Client: What stands out at this site on the target, a CRM domain-containing protein from Deltaproteobacteria?

Consultant: A leucine at the end of a helix, which the starting design, an 80-residue minibinder, surrounds with side chains from its third and fourth helices. All structures and effects here are computed, and none is confirmed by experiment.

Client: The target sequence is: MSIERAHVGLVQRLSPNLTGRQRRQLRGLAHELHAVVTIGHSGVTTGVIGSLHDALAAHELVKVKFLDTCEEDLSEAAALITQRTSSSLVQKIGHVLVIYRPDPDEPKLQLVSPK

The starting binder is: SEREARLRRIAEALIADVPAAEPLLDSLSDDELDRLADIVHEILAERAARASSEREYRRYFRLVLRIKSRIYRVIRARQQ

Predicted structure:
């Protein structure tokens, strides 16, 4: 598994390629989101990954909350989630992850130009 | 292992023709389905690393999403 070996800022293989401007835009949009997936005691299960695929298909930008009962290392959970869902990490703050995966053909969110 | 070899054959079948191979998913456990998704990702990521154009890269990205969506849909359907 090579996600942890990629240099920060390199395009993640088979995941969205986002510029710094686009990441900032998405972080701003995420402020208004409520968590749509909550991860509890059982951690990142295959069922959770399935729920995240559904949420990403519906919303593209998704906020995930880890309950206090979850013992998962958040950085490790972020790596696993983004790899399994082919999404990109936008923000990691406290017990919350924000992830992004647009429809590859018809994105719902209009991102700023990649200048 | 024999299990890994079978899962890789199913992964390659899905990559070649998703509708034709989709029925094979019904016989796999949730753990096998999760492993299958990872194998598909690995294969398509290796091909995407050799992509000569943005269009070719996006084709592999679209395909991995299509296959993973089908795999995890099976897992979700079992969780009633």
């Amino acid at each position: 598994m090579s996600i942890e070996r990629a240099h920060v800022g390199l395009v993640q293989r088979l995941s969205p390629n986002l510029t710094g401007r686009q990441r900032r835009q998405l972080r701003g949009l995420a402020h208004e989101l409520h968590a749509v997936v909550t991860i509890g005691h059982s951690g990142v299960t295959t069922g959770v990954i399935g729920s995240l695929h559904d949420a990403l298909a519906a919303h593209e930008l998704v906020k995930v909350k880890f309950l206090d009962t979850c013992e998962e290392d958040l950085s490790e959970a972020a790596a696993l989630i983004t790899q399994r869902t082919s999404s990109s990490l936008v923000q990691k703050i406290g017990h919350v992850l924000v992830i992004y995966r647009p429809d590859p053909d018809e994105p719902k969110l209009q991102l700023v130009s990649p200048k | 292992s024999e299990r890994e070899a079978r899962l890789r054959r199913i992964a390659e079948a899905l990559i070649a023709d998703v509708p034709a191979a989709e029925p094979l998913l019904d016989s796999l456990s949730d753990d096998e389905l999760d492993r299958l998704a990872d194998i598909v990702h690995e294969i398509l990521a290796e091909r995407a690393a050799r992509a000569s154009s943005e269009r070719e890269y996006r084709r592999y990205f679209r395909l991995v999403l299509r296959i993973k969506s089908r795999i995890y849909r099976v897992i979700r359907a079992r969780q009633q």

Should I prioritize D34E+H41L+F61R+K68V?

Consultant: Yes, predicted binding rises, and this becomes the reference. Binder E34 keeps the salt bridge to target R84, while L41 moves from that leucine, target L14, to R84. R61 trades phenylalanine's contacts with target L14, S15 and P16 for a hydrogen bond to the P102 backbone and contact with P104. V68 gives up lysine's hydrogen bonds but still meets target H53. No single substitution can take the credit.

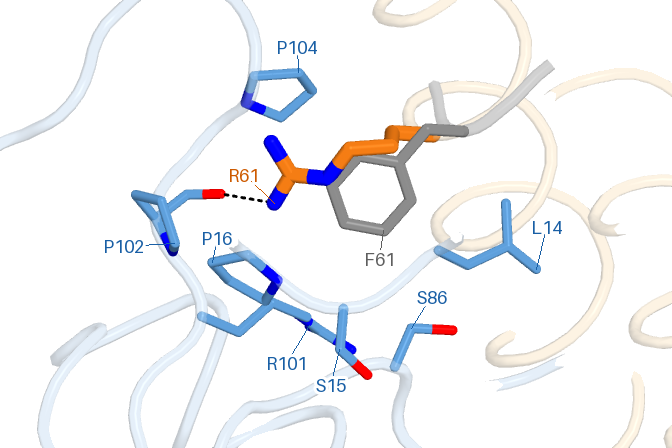
F61R near target L14, P16, P102 and P104, with the old side chain gray, the new one orange and target residues blue. These views use one predicted model apiece and draw its polar contacts as dashes; the description keeps to bonds found in a majority of the models.

Client: Would ordering D38N+A45L+Y72H+R76K give me a better binder?

Consultant: No, a far worse one is predicted, with no reliable placement on the target. In the reference, binder D38 pairs with target R84, A45 nestles against L10, V11 and L14, Y72 covers T46, I49 and G50, and R76 pairs with D54. Lost charge, crowding at 45 or the smaller ring could each contribute.

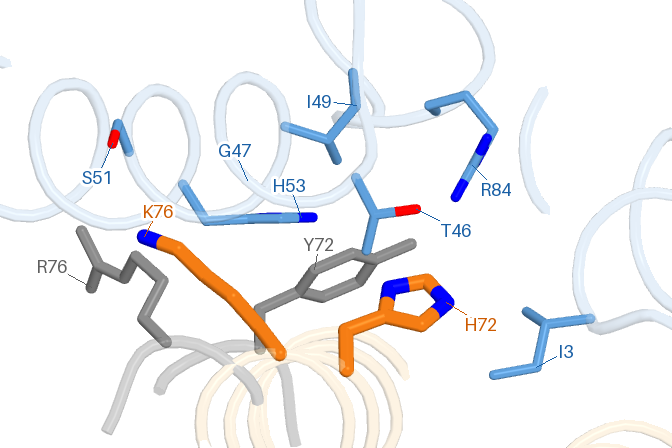
Y72H+R76K with target T46, G47, I49, S51 and H53.

Client: Should I expect R58E+V64L to boost binding?

Consultant: No, expect a steep decline. Binder R58 forms a salt bridge with target D105 and touches P104; glutamate holds neither and may repel the aspartate. Binder L64 still meets target L14, but neighboring contacts shift, so its extra bulk may also matter.

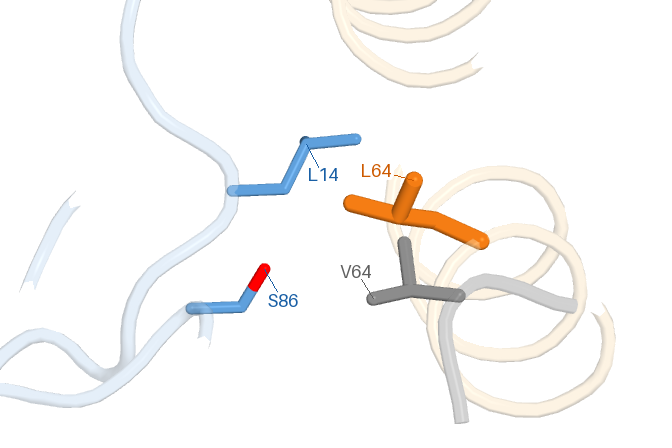
V64L with target L14 and S86.

Client: Is the binder improved by R73K?

Consultant: It appears not; predicted binding is about the same, so the reference stands. Arginine's salt bridge to target D54 fades to a glancing contact with lysine, suggesting that this pairing adds little.

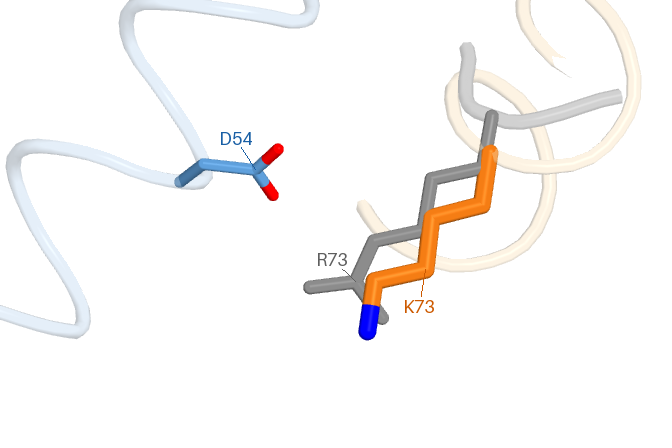
R73K with target D54.

Client: Is A49E+R58Q+V68I+R73L harmful or helpful to the complex?

Consultant: Harmful, by prediction. Binder E49 gains a salt bridge to target R13, and I68 keeps the contact with H53, but Q58 and L73 lose the bridges to target D105 and D54. Since the bridge from 73 seems dispensable, losing R58 is a plausible cause, though it is not isolated.

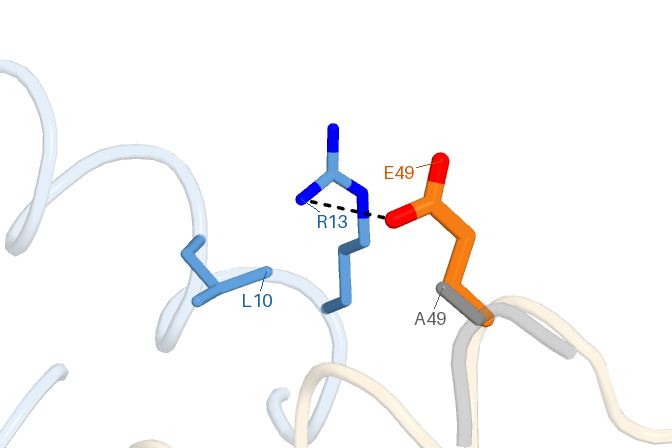
A49E with target L10 and R13.

Client: Should I prioritize A48P+Y72S?

Consultant: No, predicted binding falls sharply, and the complex becomes uncertain. Binder A48 only grazes target L14, but proline there could disturb the third helix. Serine at 72 is too small to replace a ring lying across target T46, I49 and G50, where glycine's lack of a side chain leaves room for a flat partner.

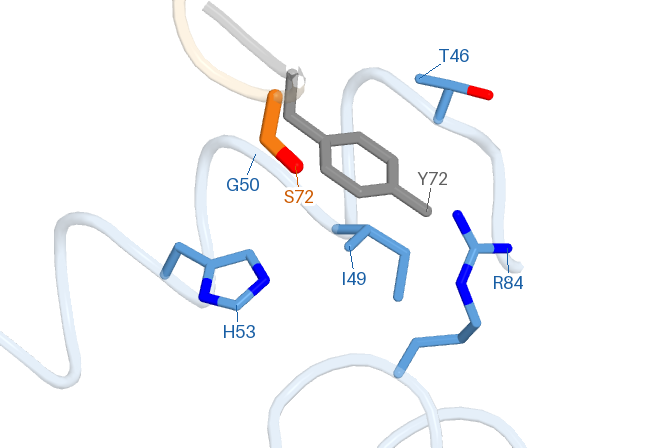
Y72S with target T46, I49, G50 and H53.

Client: Would ordering R35L+E42Q+V64L+Y72E get me a better binder?

Consultant: No, the prediction is much worse, without a dependable binding position. Binder R35 has no lasting target contact to lose, whereas E42 touches target H7 and V64 touches L14. Glutamate at 72 would put a charge on the patch that tyrosine covers. Every Y72 replacement fares badly, although always alongside other substitutions.

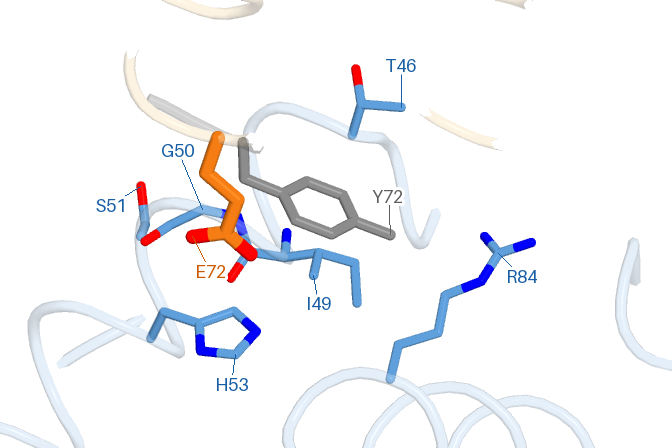
Y72E, with the variant overlaid on the reference pose, near target T46, I49, G50 and H53.

Client: Should I expect a boost from E42N+A45S+A49E+R58W?

Consultant: No, expect a large drop, with no trustworthy docking to show new contacts. Serine brings a hydroxyl to the greasy patch of target L10, V11 and L14, and tryptophan cannot form a salt bridge with target D105. The substitutions at 42 and 49, facing target H7 and R13, may contribute too.

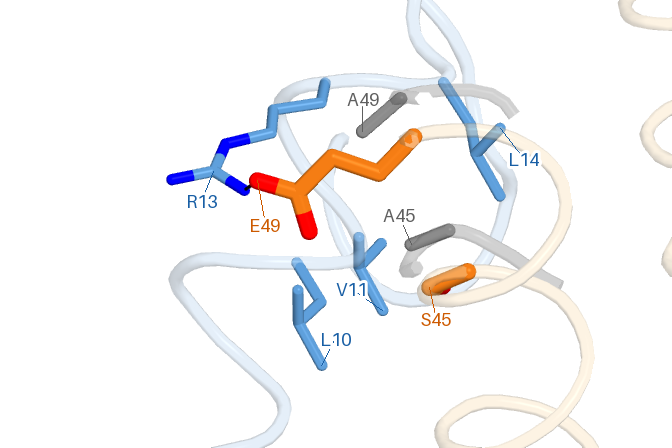
A45S+A49E with target L10, V11, R13 and L14.

Client: Is the binder improved by R61K+L65K?

Consultant: It appears not; modelled binding worsens. Binder K61 still touches target P104 but loses arginine's hydrogen bond to the P102 backbone. K65 exchanges leucine's packing against target R101 for a salt bridge to D103. An exposed ion pair competes with water, so it may not repay those losses.

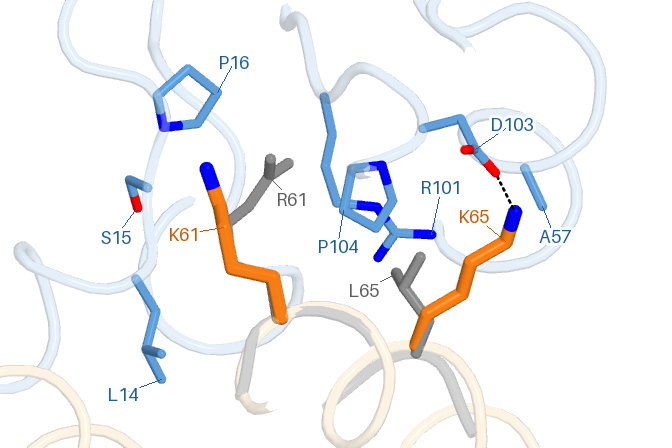
R61K+L65K with target L14, R101, D103 and P104.

Client: Is L44M+R61E+L65F+R76E harmful or helpful?

Consultant: Very harmful in the prediction, which finds no convincing arrangement of the pair. Glutamate at 61 cannot donate a hydrogen bond to the target P102 backbone, and at 76 it would face acidic target D54. The leucines touching target L14 and R101 also change, so blame cannot be assigned.

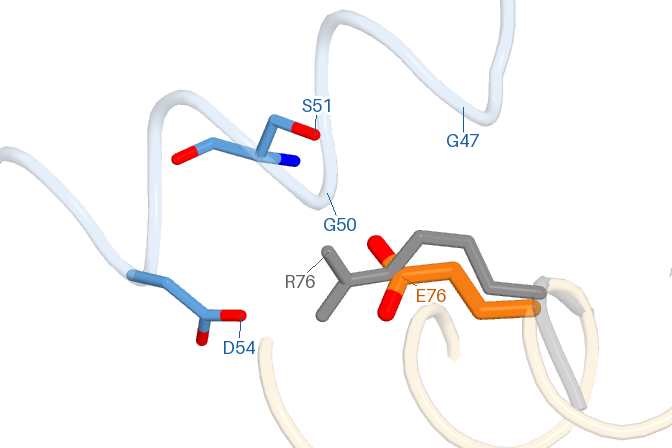
R76E, with the variant overlaid on the reference pose, near target G47, G50, S51 and D54.

Client: Should I prioritize S69P?

Consultant: Yes, predicted binding rises, so it joins the reference. Serine both touches and hydrogen-bonds to target H53, while proline only touches it. The nonpolar ring may suit the histidine, or adjust the fourth helix favorably, but the contacts alone do not explain the gain.

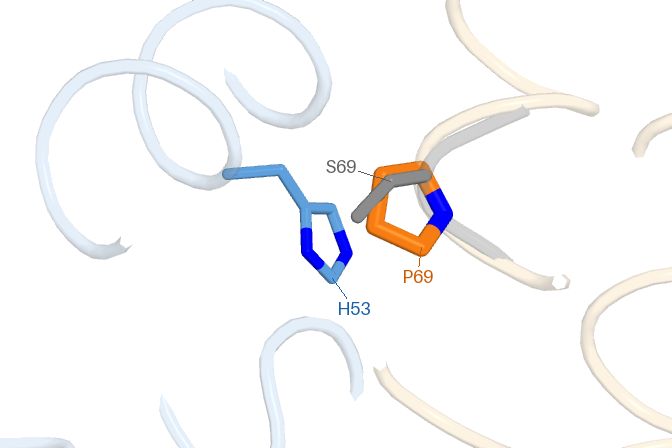
S69P with target H53.

Client: Would ordering R76A give me a better binder?

Consultant: No, an equivalent one is predicted, and R76 stays. Alanine gives up both the salt bridge to target D54 and the hydrogen bond to the G50 backbone at no evident cost. That suggests the earlier declines involving 76 are not simply due to losing arginine.

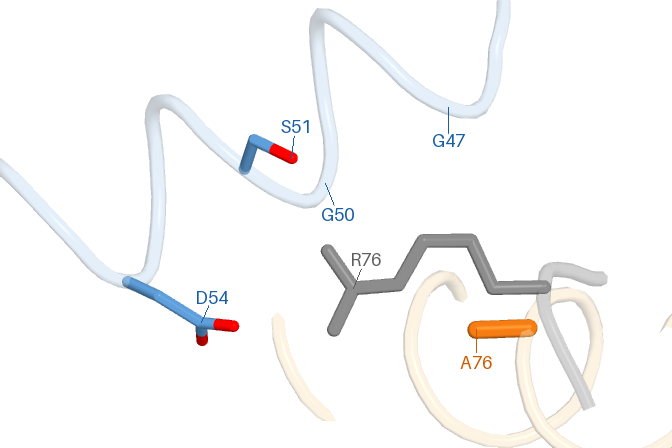
R76A with target G47, G50, S51 and D54.

Client: Should I expect A45P to boost binding?

Consultant: No, expect a decline. Alanine meets target L10, V11 and L14, whereas proline keeps only L14, which binder A48 and Y57 now also touch. Proline lacks a backbone hydrogen-bond donor and adds a ring, so it may distort or crowd the third helix at this close approach.

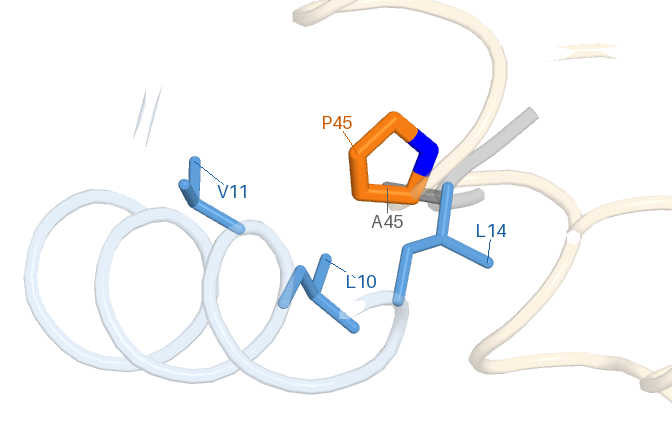
A45P with target L10, V11 and L14.

Client: Is the binder improved by L44P?

Consultant: It appears not; computed binding weakens. Both leucine and proline merely brush target L14, so direct contact explains little. Farther away, binder R58 loses contact with target P104, and R76 its hydrogen bond to G50, hinting that a disturbed third helix shifts the whole binder.

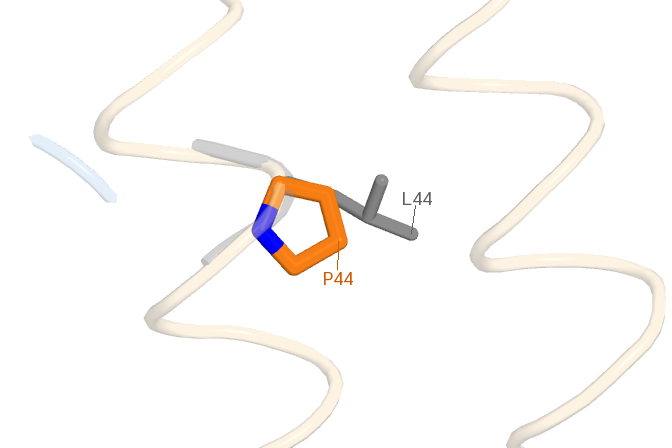
L44P, with no target residue near enough to be drawn.

Client: Is Y57R harmful or helpful?

Consultant: Neither; it is predicted to be roughly neutral and is not kept. Tyrosine rests against target R13 and hydrogen-bonds to its backbone, while arginine finds no lasting partner. Binder R61 also loses its backbone hydrogen bonds while gaining packing against target L14, so this edge of the interface seems adaptable.

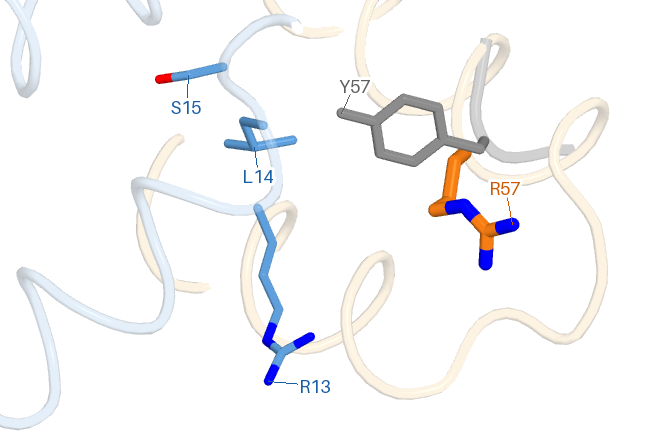
Y57R with target R13, L14 and S15.

Client: Should I prioritize D38P+A45L+R61K+R62K?

Consultant: No, predicted binding falls a long way. Binder P38 loses the salt bridge to target R84 and puts proline into the third helix. L45 reaches target L10 and L14 but not V11, perhaps holding the helices apart. K61 keeps a hydrogen bond to the target L14 backbone but loses P102 and P104, while K62 preserves the bridge to D105.

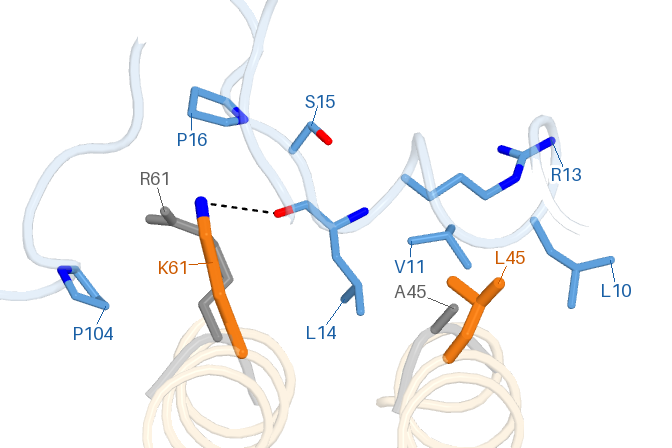
A45L+R61K with target L10, V11, L14 and P104.

Client: Would ordering A45G+V64A give me a better binder?

Consultant: Yes, a better one is predicted, and it becomes the reference. Both smaller residues make only light contact, G45 with target L10, V11, R13 and L14, and A64 with L14. Meanwhile binder L41 gains packing against target V11, and R61 against L14. Less bulk may let the binder settle closer, consistent with the declines whenever either position grows, though neither substitution is isolated.

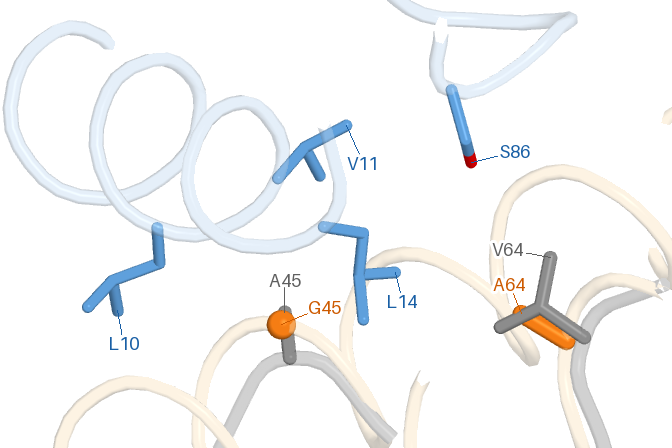
A45G+V64A with target L10, V11, L14 and S86.

Client: Which design comes out best overall?

Consultant: That one, carrying D34E+H41L+A45G+F61R+V64A+K68V+S69P. Its modelled interface is confident, and it is predicted to bind far better than the start.

Its sequence is: SEREARLRRIAEALIADVPAAEPLLDSLSDDELERLADIVLEILGERAARASSEREYRRYRRLALRIVPRIYRVIRARQQ

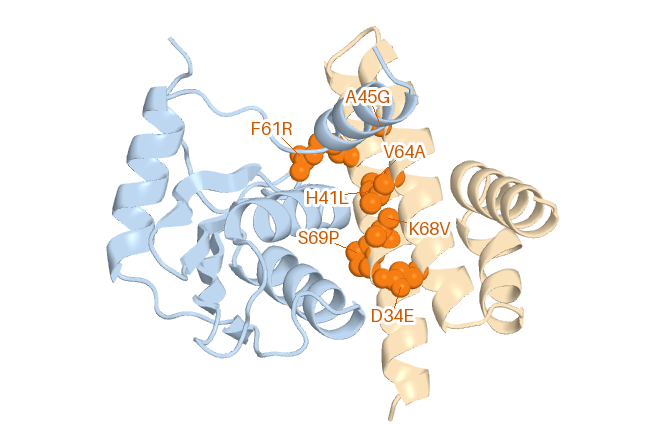
The whole final complex, with the target pale blue, the binder pale orange and side chains that differ from the start as orange spheres.

Client: What does this target want from a binder?

Consultant: The predictions favor small residues at binder 45 and 64, facing target L10, V11 and L14, with leucines at 41 and 44 alongside. They favor tyrosine at 72 over target T46, I49 and G50, and valine at 68 and proline at 69 against H53. Acidic binder residues at 34 and 38 complement target R84, while arginines at 58, 61 and 62 and leucine at 65 suit the target loop from R101 to D105. Most of these preferences are inferred from contacts and combined substitutions.

Binder 57, 73 and 76 each tolerate the single substitution tried, despite lost contacts. The predictions argue against proline at 44 or 45 and, less directly, against bulk at 45 or 64, replacing Y72, and removing the arginines at 58 or 61.